The target is a Rap1a immunity protein domain-containing protein from Chlorobium sp.

Target sequence: MKKILLVVTLCLLSFQTAQAEFKTGNGLVATWREYQKSCTGKTYNPNDDGFYTGYIAAVCDSSTHILFSIPEGATLGQACDVVGKWLDGHPEEWNKPAQQLVVKALKEAFPLGKKSAKRK

Starting nanobody binder, numbered sequentially along the chain: QVQLQESGGGSVQAGGSLTLSCAASGYTSSKNSFGWFRQAPGKENEGVAAIIEALGLTTYADSVKGRFTISRDNAKDTVYLRMNSLKPEDTAIYYCASVVVKGSFRDYDDYWGQGTQVTVSS

The predicted pose of the binder on its target:
Amino acid sequence: MKKILLVVTLCLLSFQTAQAEFKTGNGLVATWREYQKSCTGKTYNPNDDGFYTGYIAAVCDSSTHILFSIPEGATLGQACDVVGKWLDGHPEEWNKPAQQLVVKALKEAFPLGKKSAKRK
Amino acid sequence: QVQLQESGGGSVQAGGSLTLSCAASGYTSSKNSFGWFRQAPGKENEGVAAIIEALGLTTYADSVKGRFTISRDNAKDTVYLRMNSLKPEDTAIYYCASVVVKGSFRDYDDYWGQGTQVTVSS
Repeated sequence: MKKILLVVTLCLLSFQTAQAEFKTGNGLVATWREYQKSCTGKTYNPNDDGFYTGYIAAVCDSSTHILFSIPEGATLGQACDVVGKWLDGHPEEWNKPAQQLVVKALKEAFPLGKKSAKRK
Repeated sequence: QVQLQESGGGSVQAGGSLTLSCAASGYTSSKNSFGWFRQAPGKENEGVAAIIEALGLTTYADSVKGRFTISRDNAKDTVYLRMNSLKPEDTAIYYCASVVVKGSFRDYDDYWGQGTQVTVSS
């Protein structure tokens, strides 16, 4: 709780400054490569592996059910793989802001369902 | 807790403009995500525009890109949808929606306004 709250607080404060230094697809792909190495038992950079997972989680947390809807049963790891596979298939877009690419990949894989005025 | 109230709907001739407002209350966070959705008669809801404050990102449906602009004021208590070059196809009930995530994207509450009618006549 305190550690998660601190991370959220730091992300909000760092988000103000980090928006000027936000990663592109090129930087995100580099972290995706380390994530892949971690998943296959290879030597990897744990900072980049953790960054990749945390970045996808943050996009999911901020955009879920507004831009896309990750179905029940799908995991964060699945979302990480969906994004990484999409990045691998779209090198022509790697110069674009990373958050735009993550959202594109997740919208394609997990389209926002039929949203209605009936709130659950 | 969170409440959303749309306003600014009405009737307008094709080519006209309207600005919808969504007054949001009950939020204490400065970083919120909002979407405008619409439902035309006999059709399913579709997303129109969204603003994801944490990502510095706005998005639009292809059918409205270049004509509609989503924005939020500096106090972050009202979200707007400025609609220009309106077409009869834009006729729908427009809803403001927001999602508050509790811990993770799997544990969330969604909030909807009651809707405001937009009618575009030829």

Every structure and every change in binding here is computed, not measured.

Which direction does predicted affinity move with the binder replacements A50Y and E53W?

Result: Sharply downward. In CDR2, A50 only grazes target I66 and L67, and E53 has no steady contact. The mutant has no reliable pose. Two large rings may crowd the interface, but neither can be blamed alone.

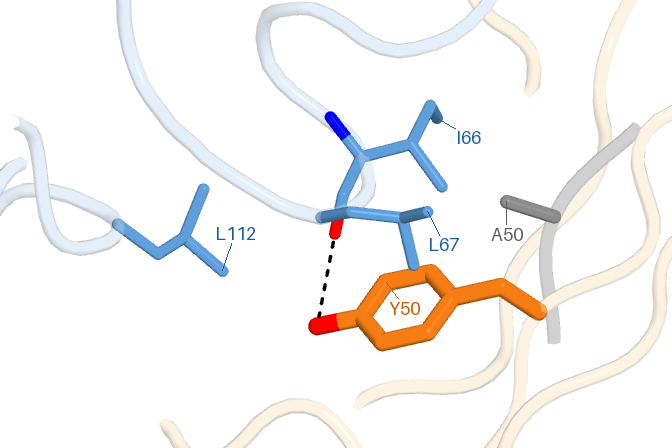
A50Y beside target I66, L67 and L112, with the old side chain gray, the new one orange and target residues blue. Dashes in these pictures mark polar contacts in a single prediction; some don't hold up in repeat predictions, and the text doesn't count them.

Is the V101T and R106Q mutant predicted to be affinity-enhancing, affinity-reducing or neutral?

Result: Affinity-enhancing, and it becomes the parent sequence. In CDR3, V101 merely brushes target D61 and T64, whereas the similarly sized T101 packs against D61 and hydrogen-bonds to its backbone. Q106 keeps arginine's bonds to the backbone of target P71 and A74. Threonine's added hydroxyl plausibly helps, though the replacements are not separated.

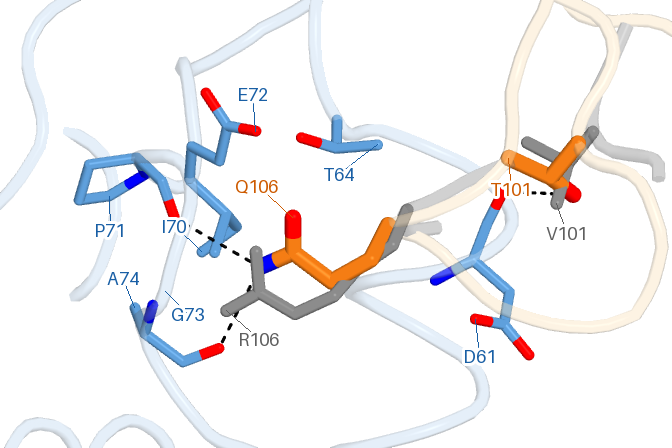
V101T and R106Q with target D61, T64, P71 and A74.

With L57F and S104P, does the modelled binder become less sticky?

Result: Yes, less sticky. In CDR2, L57 rests on target V103, and phenylalanine also reaches L67, Q99 and Q100. In CDR3, proline packs on target A57 and D61, where serine hardly touched D61. But binder F105 loses its backbone hydrogen bond to D61, so the extra packing may come at the cost of loop geometry.

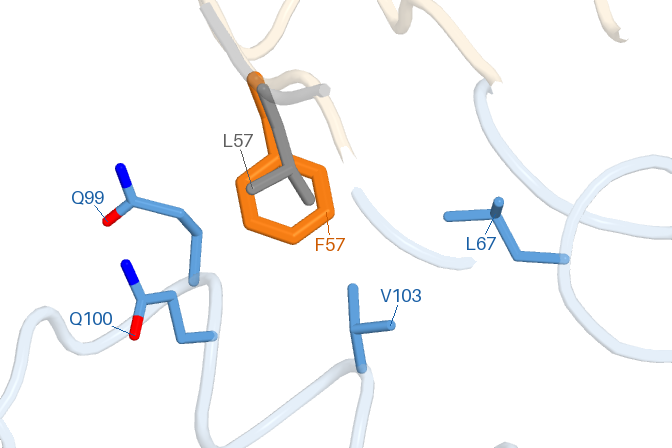
L57F with target L67, Q99, Q100 and V103.

Does the S98Y, V99F and S104K mutant gain or lose predicted affinity against the parent sequence?

Result: It loses heavily, with no dependable pose. In the parent's CDR3, V99 lies against target H65 and I66, while S98 and S104 skim I66 and D61, respectively. Three larger side chains may be more than this loop can accommodate.

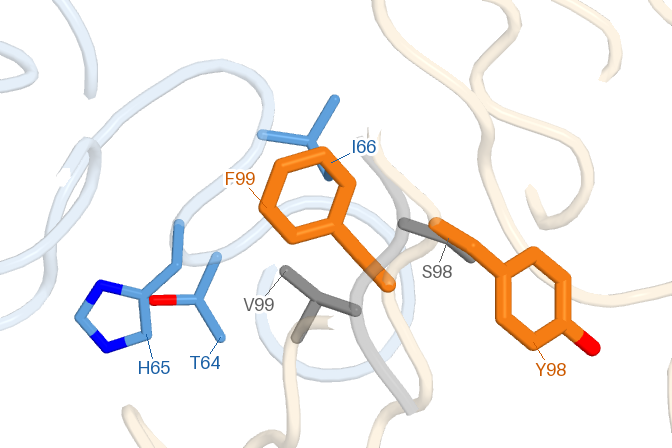
S98Y and V99F overlaid on the parent's pose, near target T64, H65 and I66.

Is predicted binding preserved with L57W and F105L?

Result: No, it is greatly reduced, and the pose is uncertain. Binder F105 nestles among target C60, D61, I70 and L76, a largely nonpolar site that leucine might underfill. Tryptophan may equally be too bulky where L57 meets target V103.

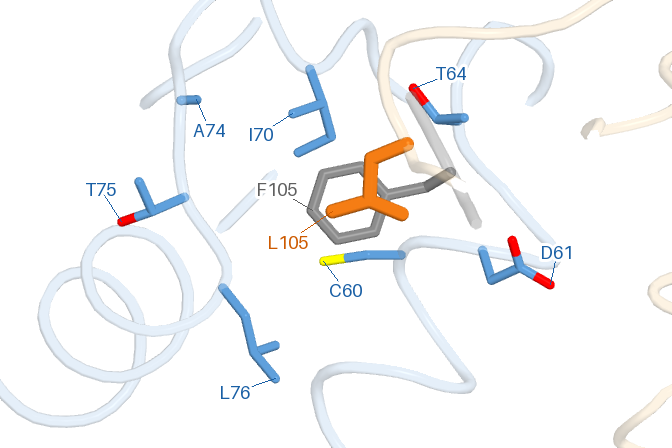
F105L among target C60, D61, I70 and L76.

Which way does computed affinity move with L55F and Q106K?

Result: Far downward, without a trustworthy pose. In CDR2, L55 fits against target V59 and Q99, where a rigid ring may sit poorly. Lysine might also fail to reproduce the bonds that both glutamine and arginine at binder position 106 make to the backbone of target P71 and A74.

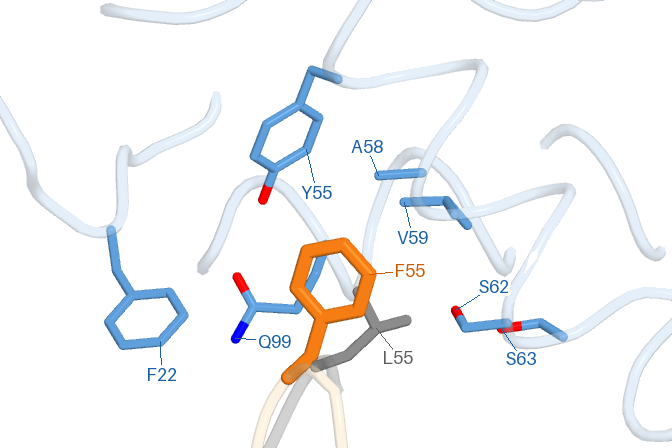
L55F near target V59, S62, S63 and Q99.

How would you classify I52L with T101P for predicted affinity?

Result: Strongly affinity-reducing, with no settled pose. I52 in CDR2 packs on target S62, I66 and L67, and leucine branches differently. Proline removes the hydroxyl of binder T101, which bonds to the target D61 backbone, and constrains CDR3. Either change could spoil the fit.

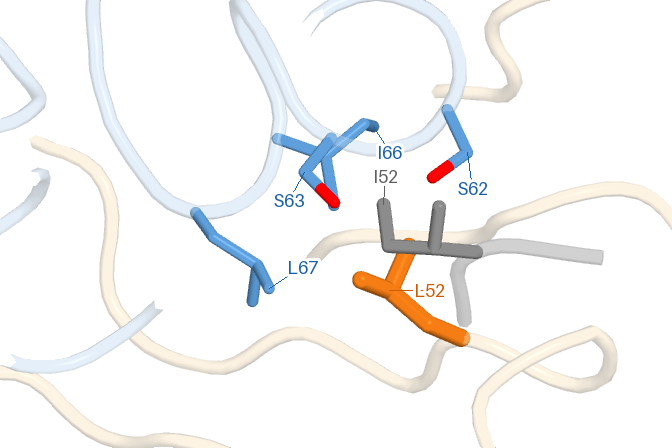
I52L beside target S62, S63, I66 and L67.

Do L55D and S98A leave the modelled binder less sticky?

Result: Yes, much less, and no convincing pose emerges. Aspartate brings a charge to where L55 covers target V59 and Q99, and burying charge is costly. That seems a likelier cause than trimming S98, which scarcely meets target I66, but the two are untested apart.

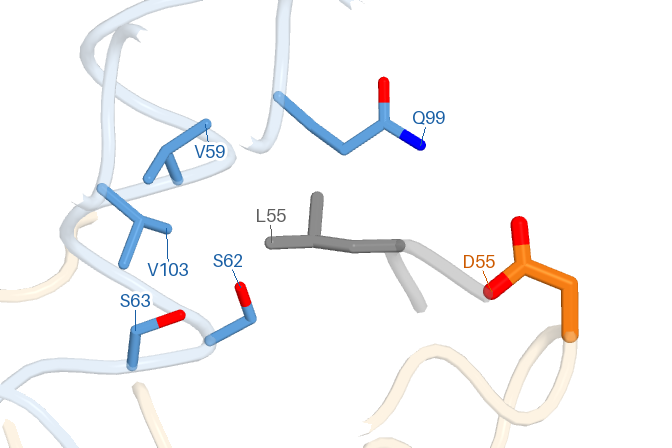
L55D overlaid on the parent's pose, near target V59, Q99 and V103.

Does T101W gain or lose predicted affinity?

Result: It loses a great deal, and the complex cannot be placed reliably. Binder T101 sits against target D61 and bonds to its backbone. This lone replacement suggests that a bulky indole cannot stand in for a small hydroxyl-bearing side chain here.

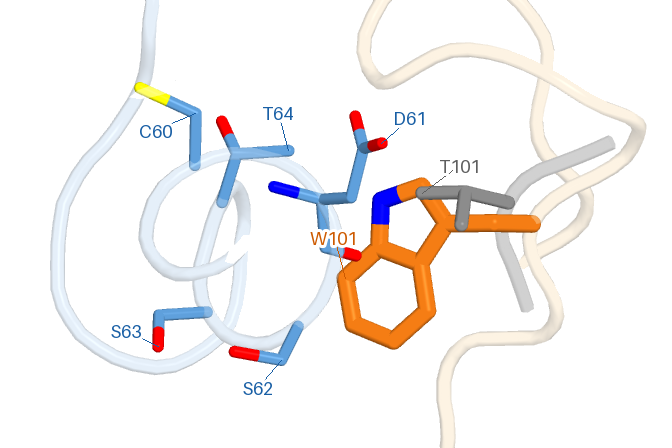
T101W beside target C60 through T64.

Is computed binding preserved with V99F and D110Q?

Result: No, it is reduced. F99 touches the same target H65 and I66 as valine, so its bulk finds no new partner. In CDR3, D110 began in a salt bridge with target K115 but only grazes K118 in this parent, and glutamine only grazes S116. Binder L57 and F105 lose packing on target V103 and D61, respectively, perhaps reflecting a shifted fit.

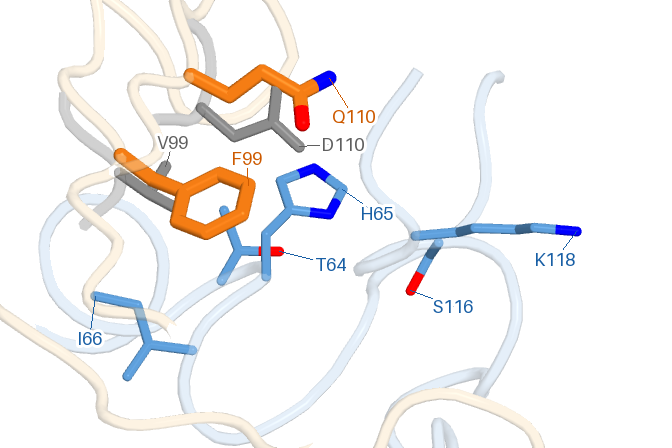
V99F and D110Q with target H65, I66, S116 and K118.

Where does predicted affinity go with S33L and L57Y?

Result: Steeply downward, with no credible pose. S33 in CDR1 hydrogen-bonds to the backbone of target S62, which leucine's side chain cannot do. Tyrosine also enlarges L57 beside target V103. All three aromatics tried at binder position 57 fare worse, though always alongside another replacement.

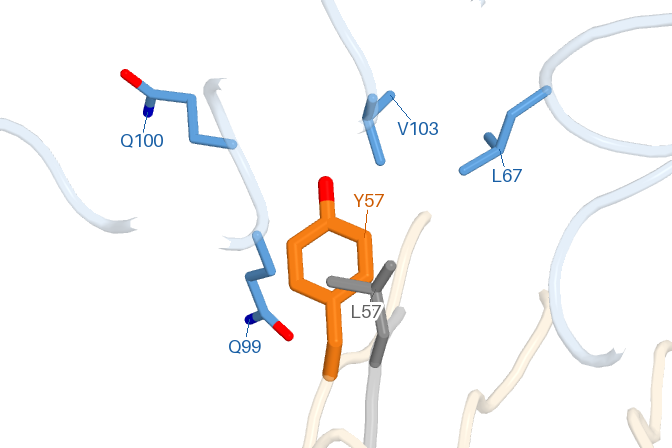
L57Y near target L67, Q99, Q100 and V103.

Is the S33N, Y108W and D110Y mutant predicted to enhance affinity, reduce it or be neutral?

Result: It reduces affinity severely and leaves the pose unresolved. Binder S33 bonds to the target S62 backbone, and Y108 in CDR3 both packs on and bonds to target H65. Asparagine and tryptophan can form hydrogen bonds too, but perhaps at the wrong distances. D110 has little contact to lose, though tyrosine adds bulk.

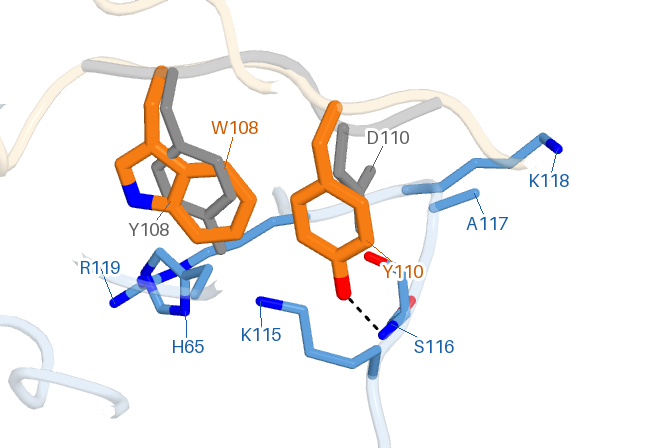
Y108W and D110Y with target H65 and K115 through R119.

Does S98F make the modelled binder less sticky?

Result: Yes, less sticky. Like serine, phenylalanine only brushes target I66, while binder F105 loses its packing on target D61. The ring adds no useful contact and may nudge CDR3 out of place.

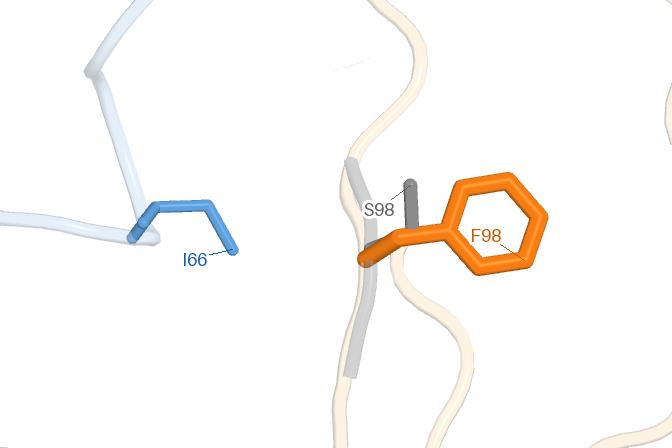
S98F beside target I66.

Do T59R, T101V and Y108K together gain or lose predicted affinity?

Result: They lose substantially, and no firm pose remains. T59 in CDR2 lies on target L67, and arginine makes that site longer and positive. Valine gives up binder T101's bond to the target D61 backbone, and lysine removes the Y108 ring from target H65. Their separate costs are unknown.

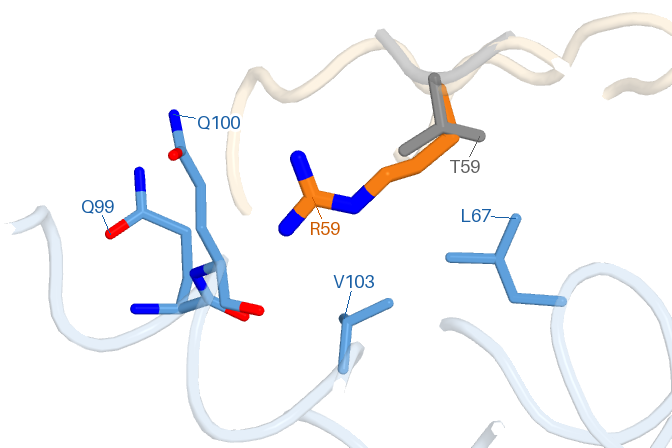
T59R overlaid on the parent's pose, near target L67, Q99, Q100 and V103.

Is predicted binding preserved with T59D?

Result: Preserved and improved, making this the parent sequence. Aspartate keeps threonine's packing on target L67 and adds a salt bridge to target K107. Nearby, binder A50 settles onto L67, and L57 trades target V103 for Q99 and Q100. Charge pairing probably explains the gain, and would also disfavor arginine here.

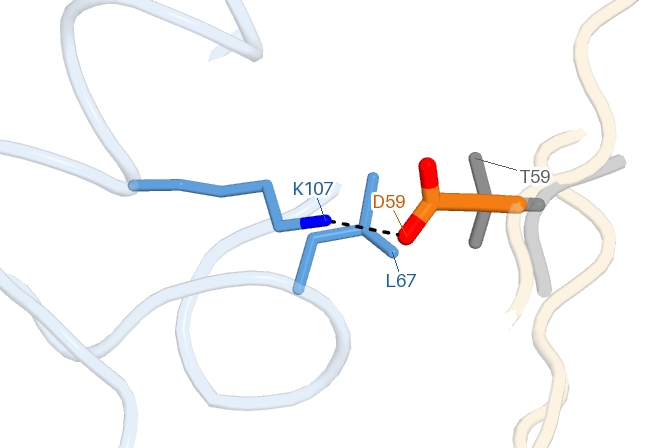
T59D with target L67 and K107.

Which direction does computed affinity move with D110K?

Result: Nowhere; it stays about level, and the parent sequence stands. D110 now has no steady partner, whereas lysine packs on target H65 and bonds to its backbone. Binder L57 loses touch with target Q100. A new hydrogen bond evidently need not bring a net gain.

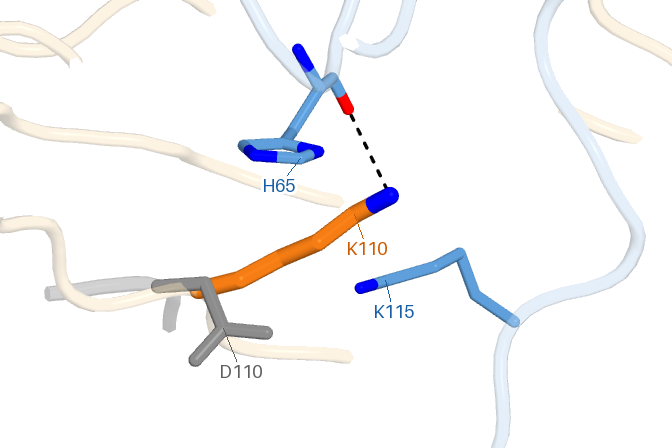
D110K with target H65 and K115.

How does the A54T, L55I and D110K mutant classify for predicted affinity?

Result: Affinity-enhancing, and all three carry into the parent sequence. In CDR2, T54 grazes target S62 as alanine did, and I55 keeps target V59 but gives up Q99. K110 again bonds to the target H65 backbone. Binder L57 regains target V103, while framework N45 and Y95 pick up target A117 and R119. Since D110K alone is neutral, the CDR2 replacements probably contribute, though their own contacts do not show how.

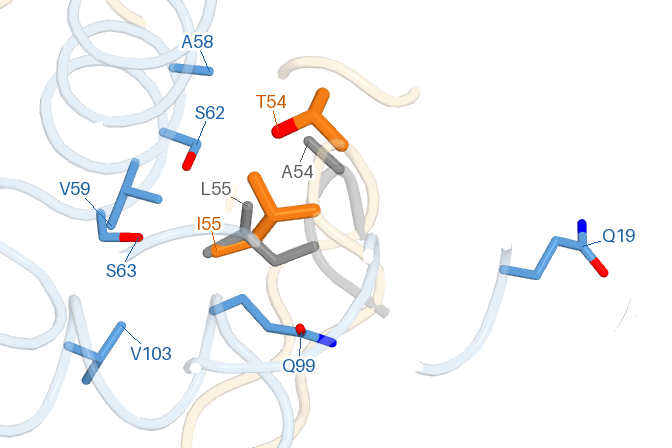
A54T and L55I near target V59, S62 and Q99.

With I52V and K110D, does the modelled binder become less sticky?

Result: Yes, less sticky. The shorter valine still meets target S62 and L67 but no longer reaches I66. Aspartate gives up lysine's bond to the target H65 backbone and finds no steady substitute. Either loss may matter.

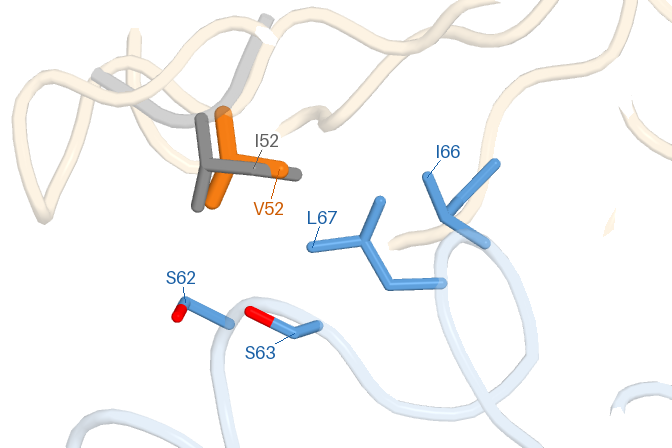
I52V beside target S62, S63, I66 and L67.

The best design overall carries A54T, L55I, T59D, V101T, R106Q and D110K. It has a confidently modelled interface and is predicted to bind far better than the start.

Final sequence: QVQLQESGGGSVQAGGSLTLSCAASGYTSSKNSFGWFRQAPGKENEGVAAIIETIGLTDYADSVKGRFTISRDNAKDTVYLRMNSLKPEDTAIYYCASVVTKGSFQDYDKYWGQGTQVTVSS

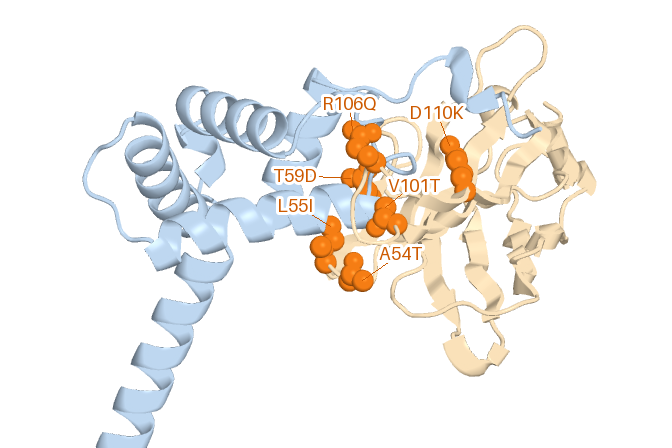
The final complex, with the target pale blue, the binder pale orange and side chains that differ from the start as orange spheres.

What, then, does this target want? The predictions favor nonpolar side chains that fit closely. Binder F105 sits among target C60, D61, I70 and L76, I52 covers target I66 and L67, and V99 and Y108 meet target H65. Medium aliphatic residues at binder positions 55 and 57 suit target V59 and V103, while the framework rests against target L112, K114, A117 and R119.

They also favor polar groups that reach the target's backbone: binder S33 to S62, T101 to D61, and Q106 to P71 and A74. Binder K110 bonds to the backbone of H65 as well, but brings no predicted gain alone. The clearest single improvement is an aspartate at binder position 59, opposite target K107.

What the predictions disfavor most consistently is added aromatic bulk. It costs predicted affinity on its own at binder positions 98 and 101, and every combined mutant that introduces a ring of this kind also fares worse. On weaker evidence, from combined replacements only, avoid charge at binder position 55, a positive residue at 59, proline in CDR3, and shrinking I52 or F105.